An antibody against this site on DndE, a DNA sulfur modification protein from Aquificae, faced a problem of mixed chemistry. The surface consisted mostly of loops, where charged side chains and exposed backbone lay among prolines, valines and aromatic rings. A binder had to cover the nonpolar parts without leaving the polar groups short of partners. All structures and outcomes described here were computed, and none was measured.

Target sequence: MKFNRIILDKKISQKLFILKGRTGLTPNILCRFGLILSLKDPTVPDPKWYKQDGQELMRHVLLGDLDTILICLFKQRAYRDGVNLKDEKLLLELFRAHINRGAELLYNRIKNLSSIKELIDL

Starting antibody Fv: VH: EVKLVESGGDLVKPGGSLKLSCAASGFTFEDYFMSWVRQTPDKRLEWVATINMDGSEKYYPDSVKGRFTISRDNAKNTLYLQIDSLKSEDTAIYFCARNYLVPAMDYWGQGTSVTVSS VL: DIVMTQSPATLSVTPGDRVSLSCRASQTIGRDLHWYQQKSHESPRLLIKFADRLESGIPSRFSGSGSGSDFTLSINSVEPEDVGVYYCQNRIRGRLTFGGGTKLEIK

Predicted structure:
Amino acid sequence: MKFNRIILDKKISQKLFILKGRTGLTPNILCRFGLILSLKDPTVPDPKWYKQDGQELMRHVLLGDLDTILICLFKQRAYRDGVNLKDEKLLLELFRAHINRGAELLYNRIKNLSSIKELIDL
Amino acid sequence: EVKLVESGGDLVKPGGSLKLSCAASGFTFEDYFMSWVRQTPDKRLEWVATINMDGSEKYYPDSVKGRFTISRDNAKNTLYLQIDSLKSEDTAIYFCARNYLVPAMDYWGQGTSVTVSS
Amino acid sequence: DIVMTQSPATLSVTPGDRVSLSCRASQTIGRDLHWYQQKSHESPRLLIKFADRLESGIPSRFSGSGSGSDFTLSINSVEPEDVGVYYCQNRIRGRLTFGGGTKLEIK
């Protein structure tokens, strides 16, 4: 899957700023937790719902050392949702949708750092 | 042009069996999940089966599980539905549908009619 | 198992009316709600996906709204050709569920 960066929805960028205050974690780390929540959510996110008018995240900052595993988990979910893995445009749109939705899910559930530990222990 | 044509609907007795076919054209069949949806005489729509791209995963509601078998032949661009132990409540028009992402079905065939009566 | 409840069951209108059709899910489904139109003697046609995304070729008088568990299909100005049955549909945990339908007819 080829991309160098993603641009988040402005509303999601604002929620990540608030989450940073709640947890002390940077947006890239928060997006990784959010991605996992979104991949576990049984519904498919709308690939075109989120705008690209907010924070920019470079791929190497966003995914870090977890790049291979996170992309593999995402692709496995996309395949189960009926996506042809050759459709690079749809894959990228869905990936960005999962990142945005994940941050939103995290924002709604997380009040502080202790809340994140409870998600990990699930 | 995407086209789906169902066939094999018939009048059958309770306890009987029937195999429905759906011929697909106008798209790369093996790249899509496919579904069967039936419409009962009261006009309700009921999903009855979905199959993934290579046929390795199949999904059914509890109401038909164990009696219905979805399958596909990607070399022939054909989807199948085997219906065993037919009951009167299986009377319906059976539609073949292509999935756009598994949640939605963007193309439907015209349907084939199955009637179960003594 | 999710239940999709549509209301009203039948809606009788005059051409030019603005109408709204309701679909309620028994649990939250985000935006994973899709609308179909079925005209007499035809197969269903995908109208709207993901609550508000119009399918290509669908007239702009149709629109969708909602998220979570409450969804609405709206027709800005009903035309005689819009007569038919409208279904909402969701998928969760590999299971596809349709609402009971709303029949739209002209007075």
């Amino acid at each position: 899957m080829k991309f160098n960066r993603i641009i988040l929805d402005k509303k999601i960028s604002q929620k990540l700023f608030i989450l940073k205050g709640r947890t002390g974690l940077t947006p890239n780390i928060l997006c990784r937790f959010g991605l996992i929540l979104s991949l576990k959510d049984p519904t498919v996110p709308d690939p075109k719902w989120y705008k690209q008018d907010g924070q920019e995240l470079m791929r190497h900052v966003l995914l870090g050392d977890l790049d291979t595993i996170l992309i593999c988990l995402f692709k496995q979910r996309a395949y189960r949702d009926g996506v042809n893995l050759k459709d690079e445009k749809l894959l990228l749109e869905l990936f960005r949708a999962h990142i945005n939705r994940g941050a939103e899910l995290l924002y709604n559930r997380i009040k502080n750092l202790s809340s994140i530990k409870e998600l990990i222990d699930l | 042009e995407v086209k789906l044509v169902e066939s094999g609907g018939d009048l059958v007795k309770p306890g009987g069996s029937l195999k429905l076919s759906c011929a697909a054209s106008g798209f790369t069949f093996e790249d899509y999940f496919m579904s069967w949806v039936r419409q009962t005489p009261d006009k309700r729509l009921e999903w009855v089966a979905t199959i993934n791209m290579d046929g390795s995963e199949k999904y059914y509601p509890d109401s038909v599980k164990g009696r219905f078998t979805i399958s596909r032949d990607n070399a022939k661009n054909t989807l199948y539905l085997q219906i065993d132990s037919l009951k009167s409540e299986d009377t319906a028009i059976y539609f073949c549908a292509r999935n756009y992402l598994v949640p939605a079905m963007d193309y439907w065939g015209q349907g084939t009619s199955v009637t179960v009566s003594s | 198992d999710i239940v999709m409840t549509q209301s009203p069951a039948t809606l009788s209108v005059t051409p030019g009316d603005r109408v709204s059709l309701s679909c309620r899910a028994s649990q939250t489904i985000g935006r994973d709600l899709h609308w179909y139109q079925q005209k007499s003697h035809e197969s269903p046609r995908l109208l709207i996906k993901f609550a508000d995304r119009l399918e290509s070729g669908i007239p702009s008088r149709f629109s969708g709204s909602g998220s979570g568990s409450d969804f609405t299909l709206s027709i800005n100005s009903v035309e005689p050709e819009d007569v038919g049955v409208y279904y909402c549909q969701n998928r969760i945990r590999g299971r596809l569920t349709f609402g009971g339908g709303t029949k739209l007819e002209i007075k």

Binder residues are marked HC (heavy chain) or LC (light chain), and unmarked residues belong to the target. Numbering is sequential along each chain rather than by an antibody scheme.

In the starting model, the light chain lay mainly along the target loop from Pro42 to Trp49, while the heavy chain covered much of the stretch from Tyr79 to Asn84. This design was the first running best.

## Variant 1

Swapping HC Tyr100 to Asp in CDR-H3 and LC Ile29 to Phe in CDR-L1 was predicted to be very harmful. The original residues had only grazed Leu90 and Thr43, respectively, yet the variant could not be placed reliably on the target. Such light contacts did not explain the loss; either residue may have supported its own loop.

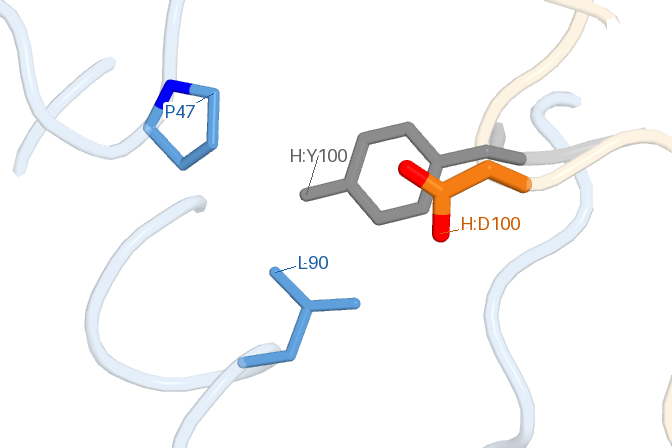
HC Tyr100 to Asp, overlaid on the earlier pose, with the old side chain gray, the new one orange and target Pro47 and Leu90 blue. Each close-up shows one of several predicted models, with close polar atoms joined by dashes; a bond that most other predictions lack is treated as absent in the text.

## Variant 2

LC Asp32 to Gly, in CDR-L1, was predicted to be harmless. The aspartate had rested against Thr43 and hydrogen-bonded to the Val44 backbone, whereas glycine made no lasting contact. Those interactions perhaps only just repaid the cost of drawing a carboxylate out of water. With nothing gained, the swap was not kept.

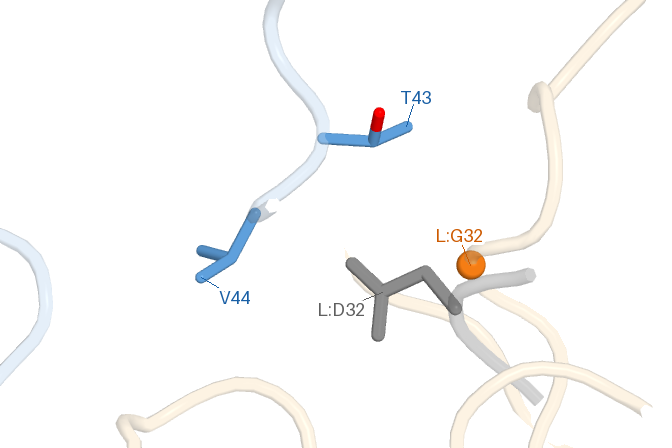
LC Asp32 to Gly beside target Thr43 and Val44.

## Variant 3

Together, HC Met53 to Phe in CDR-H2 and HC Leu101 to Phe in CDR-H3 were expected to enhance affinity. HC Phe53 kept the methionine's contacts with Tyr79 and Gly82 and added Val83 and Asn84. HC Phe101 extended the leucine's reach from Pro47 to Val44, Val83, Leu90 and Leu94, although LC Asp32 slipped off Thr43. Broader nonpolar packing probably helped, but neither ring could be credited alone. Both entered the running best.

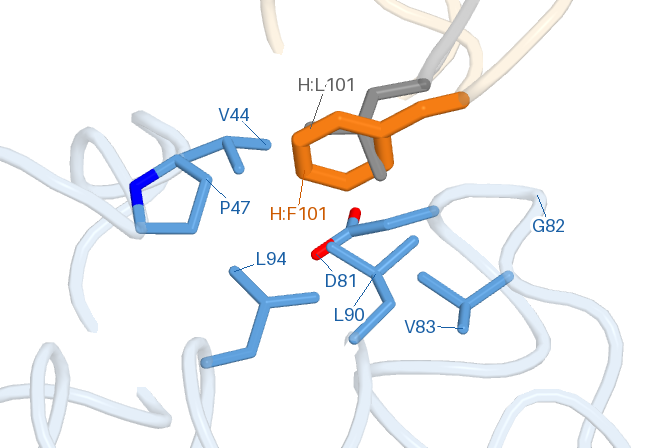
HC Leu101 to Phe among target Val44, Pro47, Val83, Leu90 and Leu94.

## Variant 4

Two CDR-H2 swaps, HC Phe53 to Arg and HC Glu57 to Asp, were expected to reduce affinity sharply. The arginine left the ring's packing site and paired with Asp87, while the shorter acid lost the glutamate's salt bridge to Arg80. The whole binder shifted, separating HC Asp31 from Asn84 and Lys86, and HC Phe101 from Pro47. New contacts with Lys48 and Trp49 apparently could not compensate, and the variant was dropped.

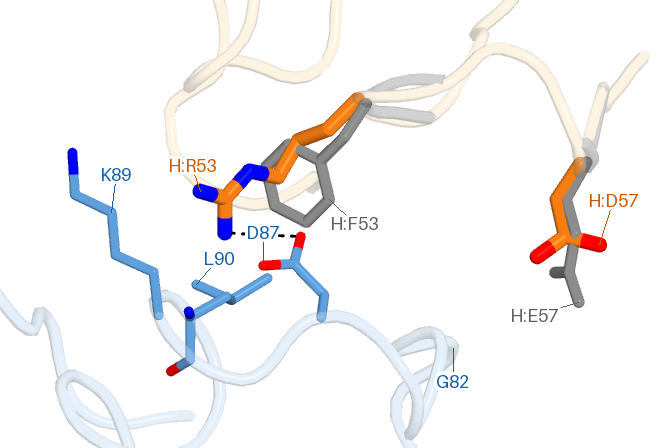
HC Phe53 to Arg and HC Glu57 to Asp near target Gly82, Asp87, Lys89 and Leu90, with the old binder overlaid on the new pose.

## Variant 5

Combining HC Glu57 to Asp, HC Phe101 to Leu and, in CDR-L3, LC Arg91 to Trp was predicted to be very harmful. The old residues had supplied salt bridges to Arg80 and Asp81 and the broad CDR-H3 packing. No dependable complex emerged, so the damage could not be traced to one swap.

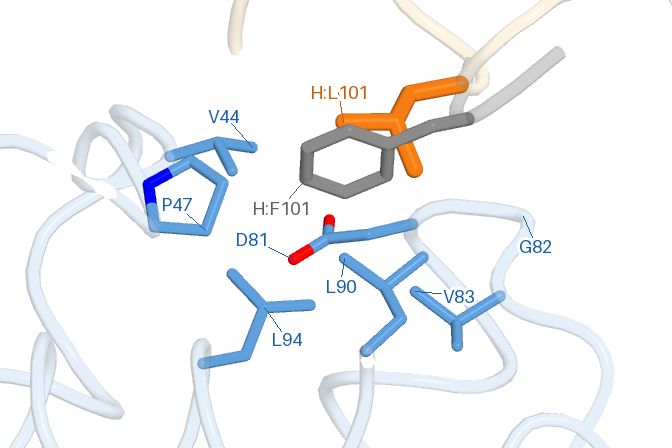
HC Phe101 to Leu, overlaid on the earlier pose near target Val44, Pro47, Val83 and Leu90.

## Variant 6

HC Asp31 to Arg in CDR-H1, with LC Arg31 to Leu in CDR-L1, was expected to reduce affinity greatly. HC Asp31 had hydrogen-bonded to Asn84 and paired with Lys86; LC Arg31 had paired with Asp46 and leaned on Trp49. A positive charge near Lys86 or poorer packing at Trp49 may have contributed, but the new binding geometry was uncertain.

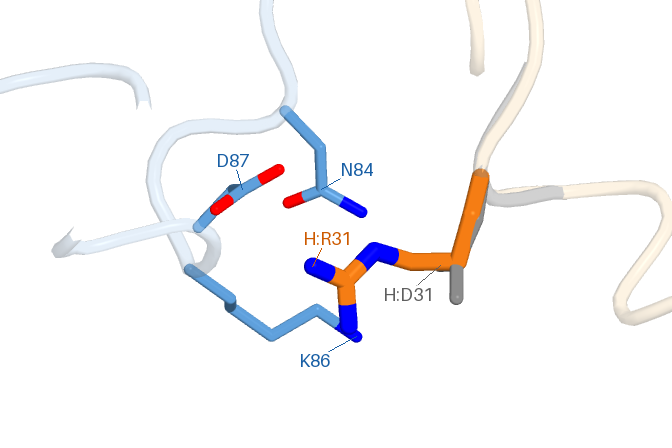
HC Asp31 to Arg, overlaid on the earlier pose near target Asn84, Lys86 and Asp87.

## Variant 7

The single CDR-H2 swap HC Asn52 to Ile was predicted to be very harmful. Isoleucine packed against Tyr79, which asparagine had merely brushed, and LC Asp32 regained Thr43. These added contacts did not account for the result. The small polar asparagine may have helped to shape its loop.

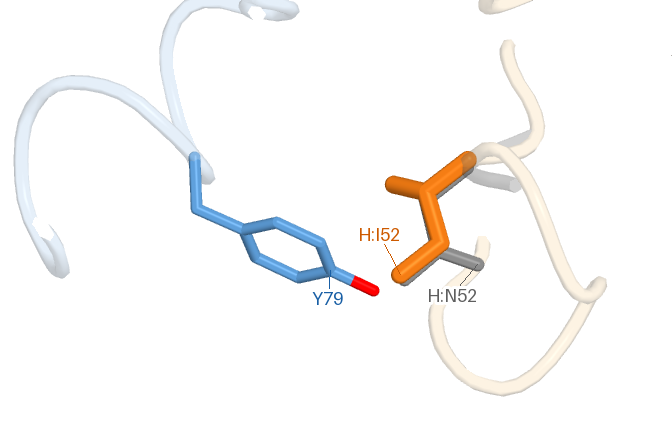
HC Asn52 to Ile beside target Tyr79.

## Variant 8

HC Phe33 to Val in CDR-H1, HC Pro103 to Phe in CDR-H3 and LC Arg91 to Asn were jointly expected to reduce affinity severely. HC Phe33 had covered Gly82 and LC Arg91 had paired with Asp81, while the proline had no persistent contact. Glycine lets a flat ring approach the backbone, a fit that valine might not reproduce. Without a trustworthy model of the complex, however, the cause stayed open.

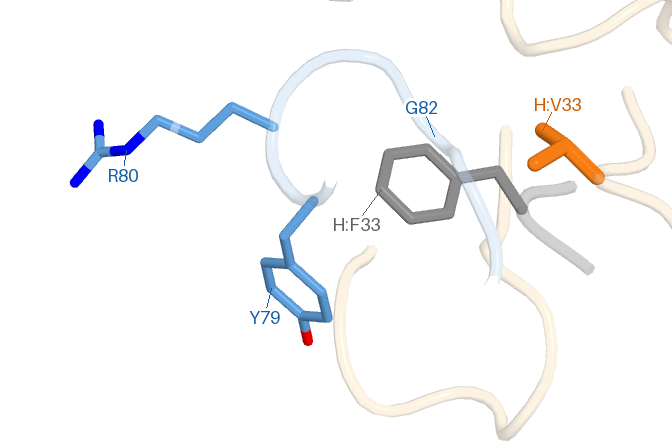
HC Phe33 to Val near target Tyr79, Arg80 and Gly82.

## Variant 9

Pairing HC Asp31 to Glu with LC Phe50 to Leu, in CDR-L2, was predicted to be very harmful. The aspartate had engaged Asn84 and Lys86, and the ring had spanned Val44, Asp46 and Pro47. The variant found no clear binding position. Because both swaps preserved charge, altered length or shape was the likelier cause.

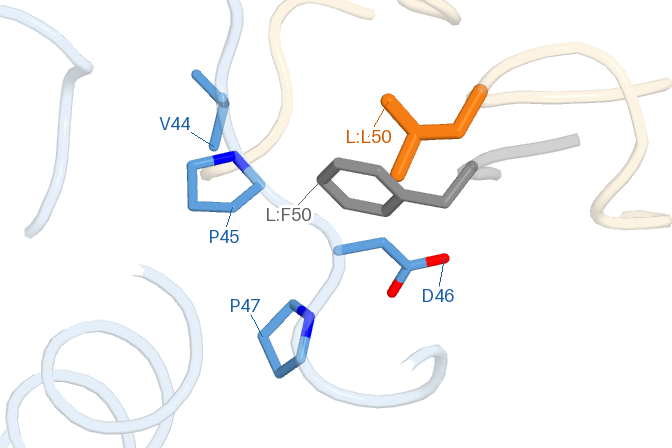
LC Phe50 to Leu along target Val44, Pro45, Asp46 and Pro47.

## Variant 10

On its own, LC Asp32 to Gln was predicted to be helpful. Glutamine kept the hydrogen bond to the Val44 backbone and restored packing against Thr43, though LC Phe50 lost touch with Val44. A neutral amide can both donate and accept hydrogen bonds and is easier to bury than a carboxylate, which probably suited this exposed backbone. The swap joined the running best.

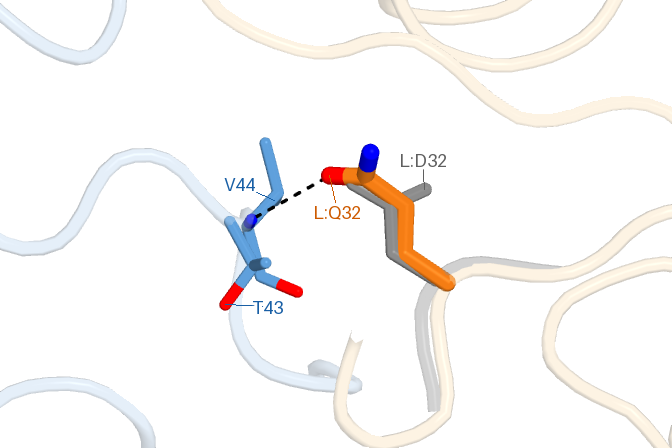
LC Asp32 to Gln beside target Thr43 and Val44.

## Variant 11

LC Gln32 to Asn with LC Arg91 to Gly was expected to leave affinity about unchanged. Asparagine preserved the glutamine's contacts and also packed against Val44. Glycine gave up the salt bridge to Asp81 and a hydrogen bond to the Arg80 backbone, while LC Arg93 settled against Arg80, near the like charges of that residue and Arg77. The bridge thus seemed dispensable here, unless other changes masked its loss. Neither swap was kept.

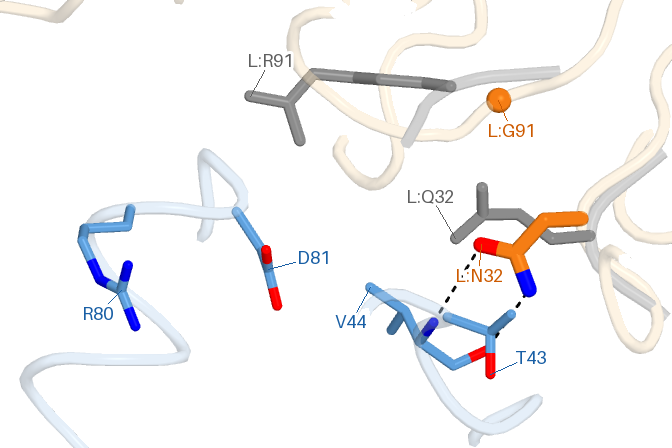
LC Gln32 to Asn and LC Arg91 to Gly with target Thr43, Val44, Arg80 and Asp81.

## Variant 12

Swapping HC Phe53 to Arg and LC Phe50 to Leu was predicted to be very harmful. The first ring had covered Tyr79 and Gly82 through Asn84, and the second Asp46 and Pro47. No reliable complex was obtained, possibly because aromatic packing was removed from both target segments. Each swap had appeared in an earlier unfavorable pair, but neither had been tested alone.

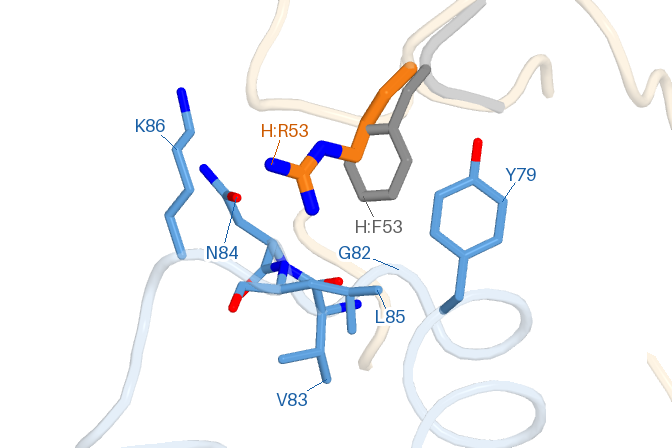
HC Phe53 to Arg, overlaid on the earlier pose near target Tyr79, Gly82, Val83 and Asn84.

## Variant 13

HC Asp31 to Thr and, in CDR-L2, LC Asp52 to Ser were expected to enhance affinity. Threonine still packed against Asn84 but lost the hydrogen bond and the Lys86 salt bridge. Serine just reached Trp49, where the aspartate had made no stable contact. LC Phe50 gained Pro45, while LC Arg31 lost its bridge to Asp46 and LC Arg91 its bond to Arg80.

The contacts did not readily explain the gain, although removing an acid that had initially lain near Asp46 may have eased repulsion. Both swaps were carried forward.

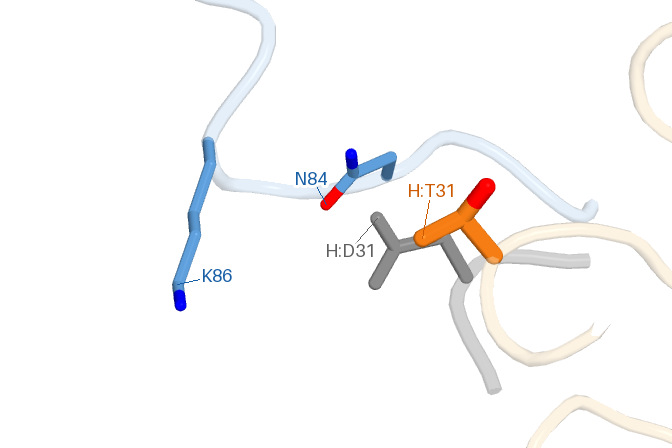
HC Asp31 to Thr near target Asn84 and Lys86.

## Variant 14

HC Glu57 to Pro with HC Phe101 to Trp was predicted to be harmful. Proline forfeited what was by then a faint contact with Arg80. Tryptophan gained Leu94 but lost Val44 and Gly82, and Asp81 lost both its backbone hydrogen bond with HC Val102 and its bridge to LC Arg91. The larger ring may have displaced CDR-H3, or proline may have strained CDR-H2. The running best stood.

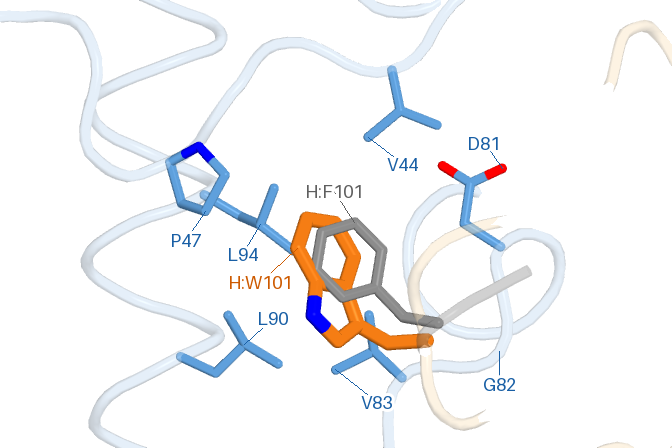
HC Phe101 to Trp among target Val44, Pro47, Asp81, Val83, Leu90 and Leu94.

## Variant 15

Taken together, HC Phe101 to Leu, HC Pro103 to Ile and LC Arg91 to Tyr were predicted to be helpful. Leucine retained only Val83 from the ring's contacts. Isoleucine packed against Val44 as proline had, and tyrosine joined it there, abandoning the Asp81 salt bridge. HC Phe33 gained contact with Asp81, and LC Arg93 formed a backbone hydrogen bond with Pro42. Nonpolar enclosure of Val44 plausibly outweighed the losses, though no swap was isolated. All three were kept.

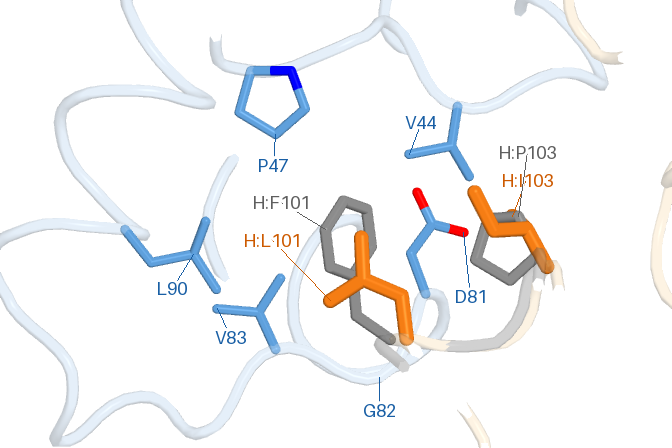
HC Phe101 to Leu and HC Pro103 to Ile near target Val44, Pro47, Asp81 and Val83.

## What the predictions favored

Variant 15 was the best design overall, predicted to be far better than the start. It carried HC Thr31, HC Phe53, HC Ile103, LC Gln32, LC Ser52 and LC Tyr91, with HC Leu101 restored.

Final sequence: VH: EVKLVESGGDLVKPGGSLKLSCAASGFTFETYFMSWVRQTPDKRLEWVATINFDGSEKYYPDSVKGRFTISRDNAKNTLYLQIDSLKSEDTAIYFCARNYLVIAMDYWGQGTSVTVSS VL: DIVMTQSPATLSVTPGDRVSLSCRASQTIGRQLHWYQQKSHESPRLLIKFASRLESGIPSRFSGSGSGSDFTLSINSVEPEDVGVYYCQNYIRGRLTFGGGTKLEIK

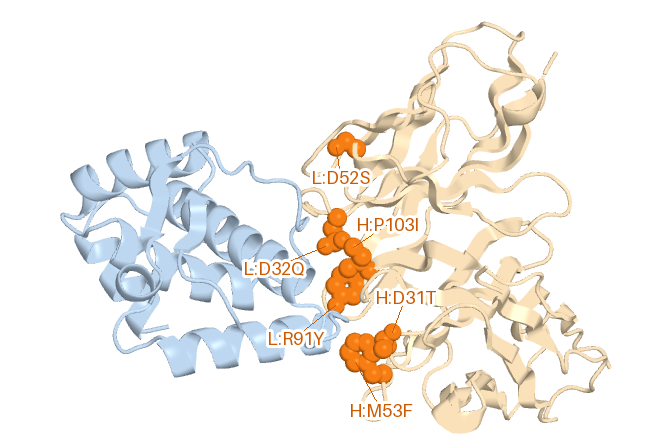
The final complex, with the target pale blue, the binder pale orange and side chains that differ from the start as orange spheres.

Along the Pro42 to Trp49 loop, the predictions favored a neutral amide at LC position 32 to bond with the Val44 backbone, the only gain traced to a single swap. Around it, they favored largely nonpolar packing from HC Ile103 and LC Tyr91 against Val44, and from LC Phe50 across Pro45 to Pro47. LC Arg53, never varied, supplied a salt bridge to Asp46.

From Tyr79 to Asn84, the favored design placed aromatic rings at HC positions 33 and 53, paired HC Glu57 with Arg80, and bonded the HC Val102 backbone to Asp81. Leucine or phenylalanine served at HC position 101, depending on its neighbors, and small neutral residues were preferred as a pair at HC position 31 and LC position 52.

The clearest swap to avoid was HC Asn52 to Ile. On the weaker evidence of combined swaps, the predictions also disfavored removing the rings of HC Phe33, HC Phe53, HC Tyr100 or LC Phe50, replacing HC Glu57, and placing long charged residues at HC position 31 or tryptophan at HC position 101 or LC position 91. Overall, they appeared to favor close fit and satisfied backbone groups over keeping every salt bridge.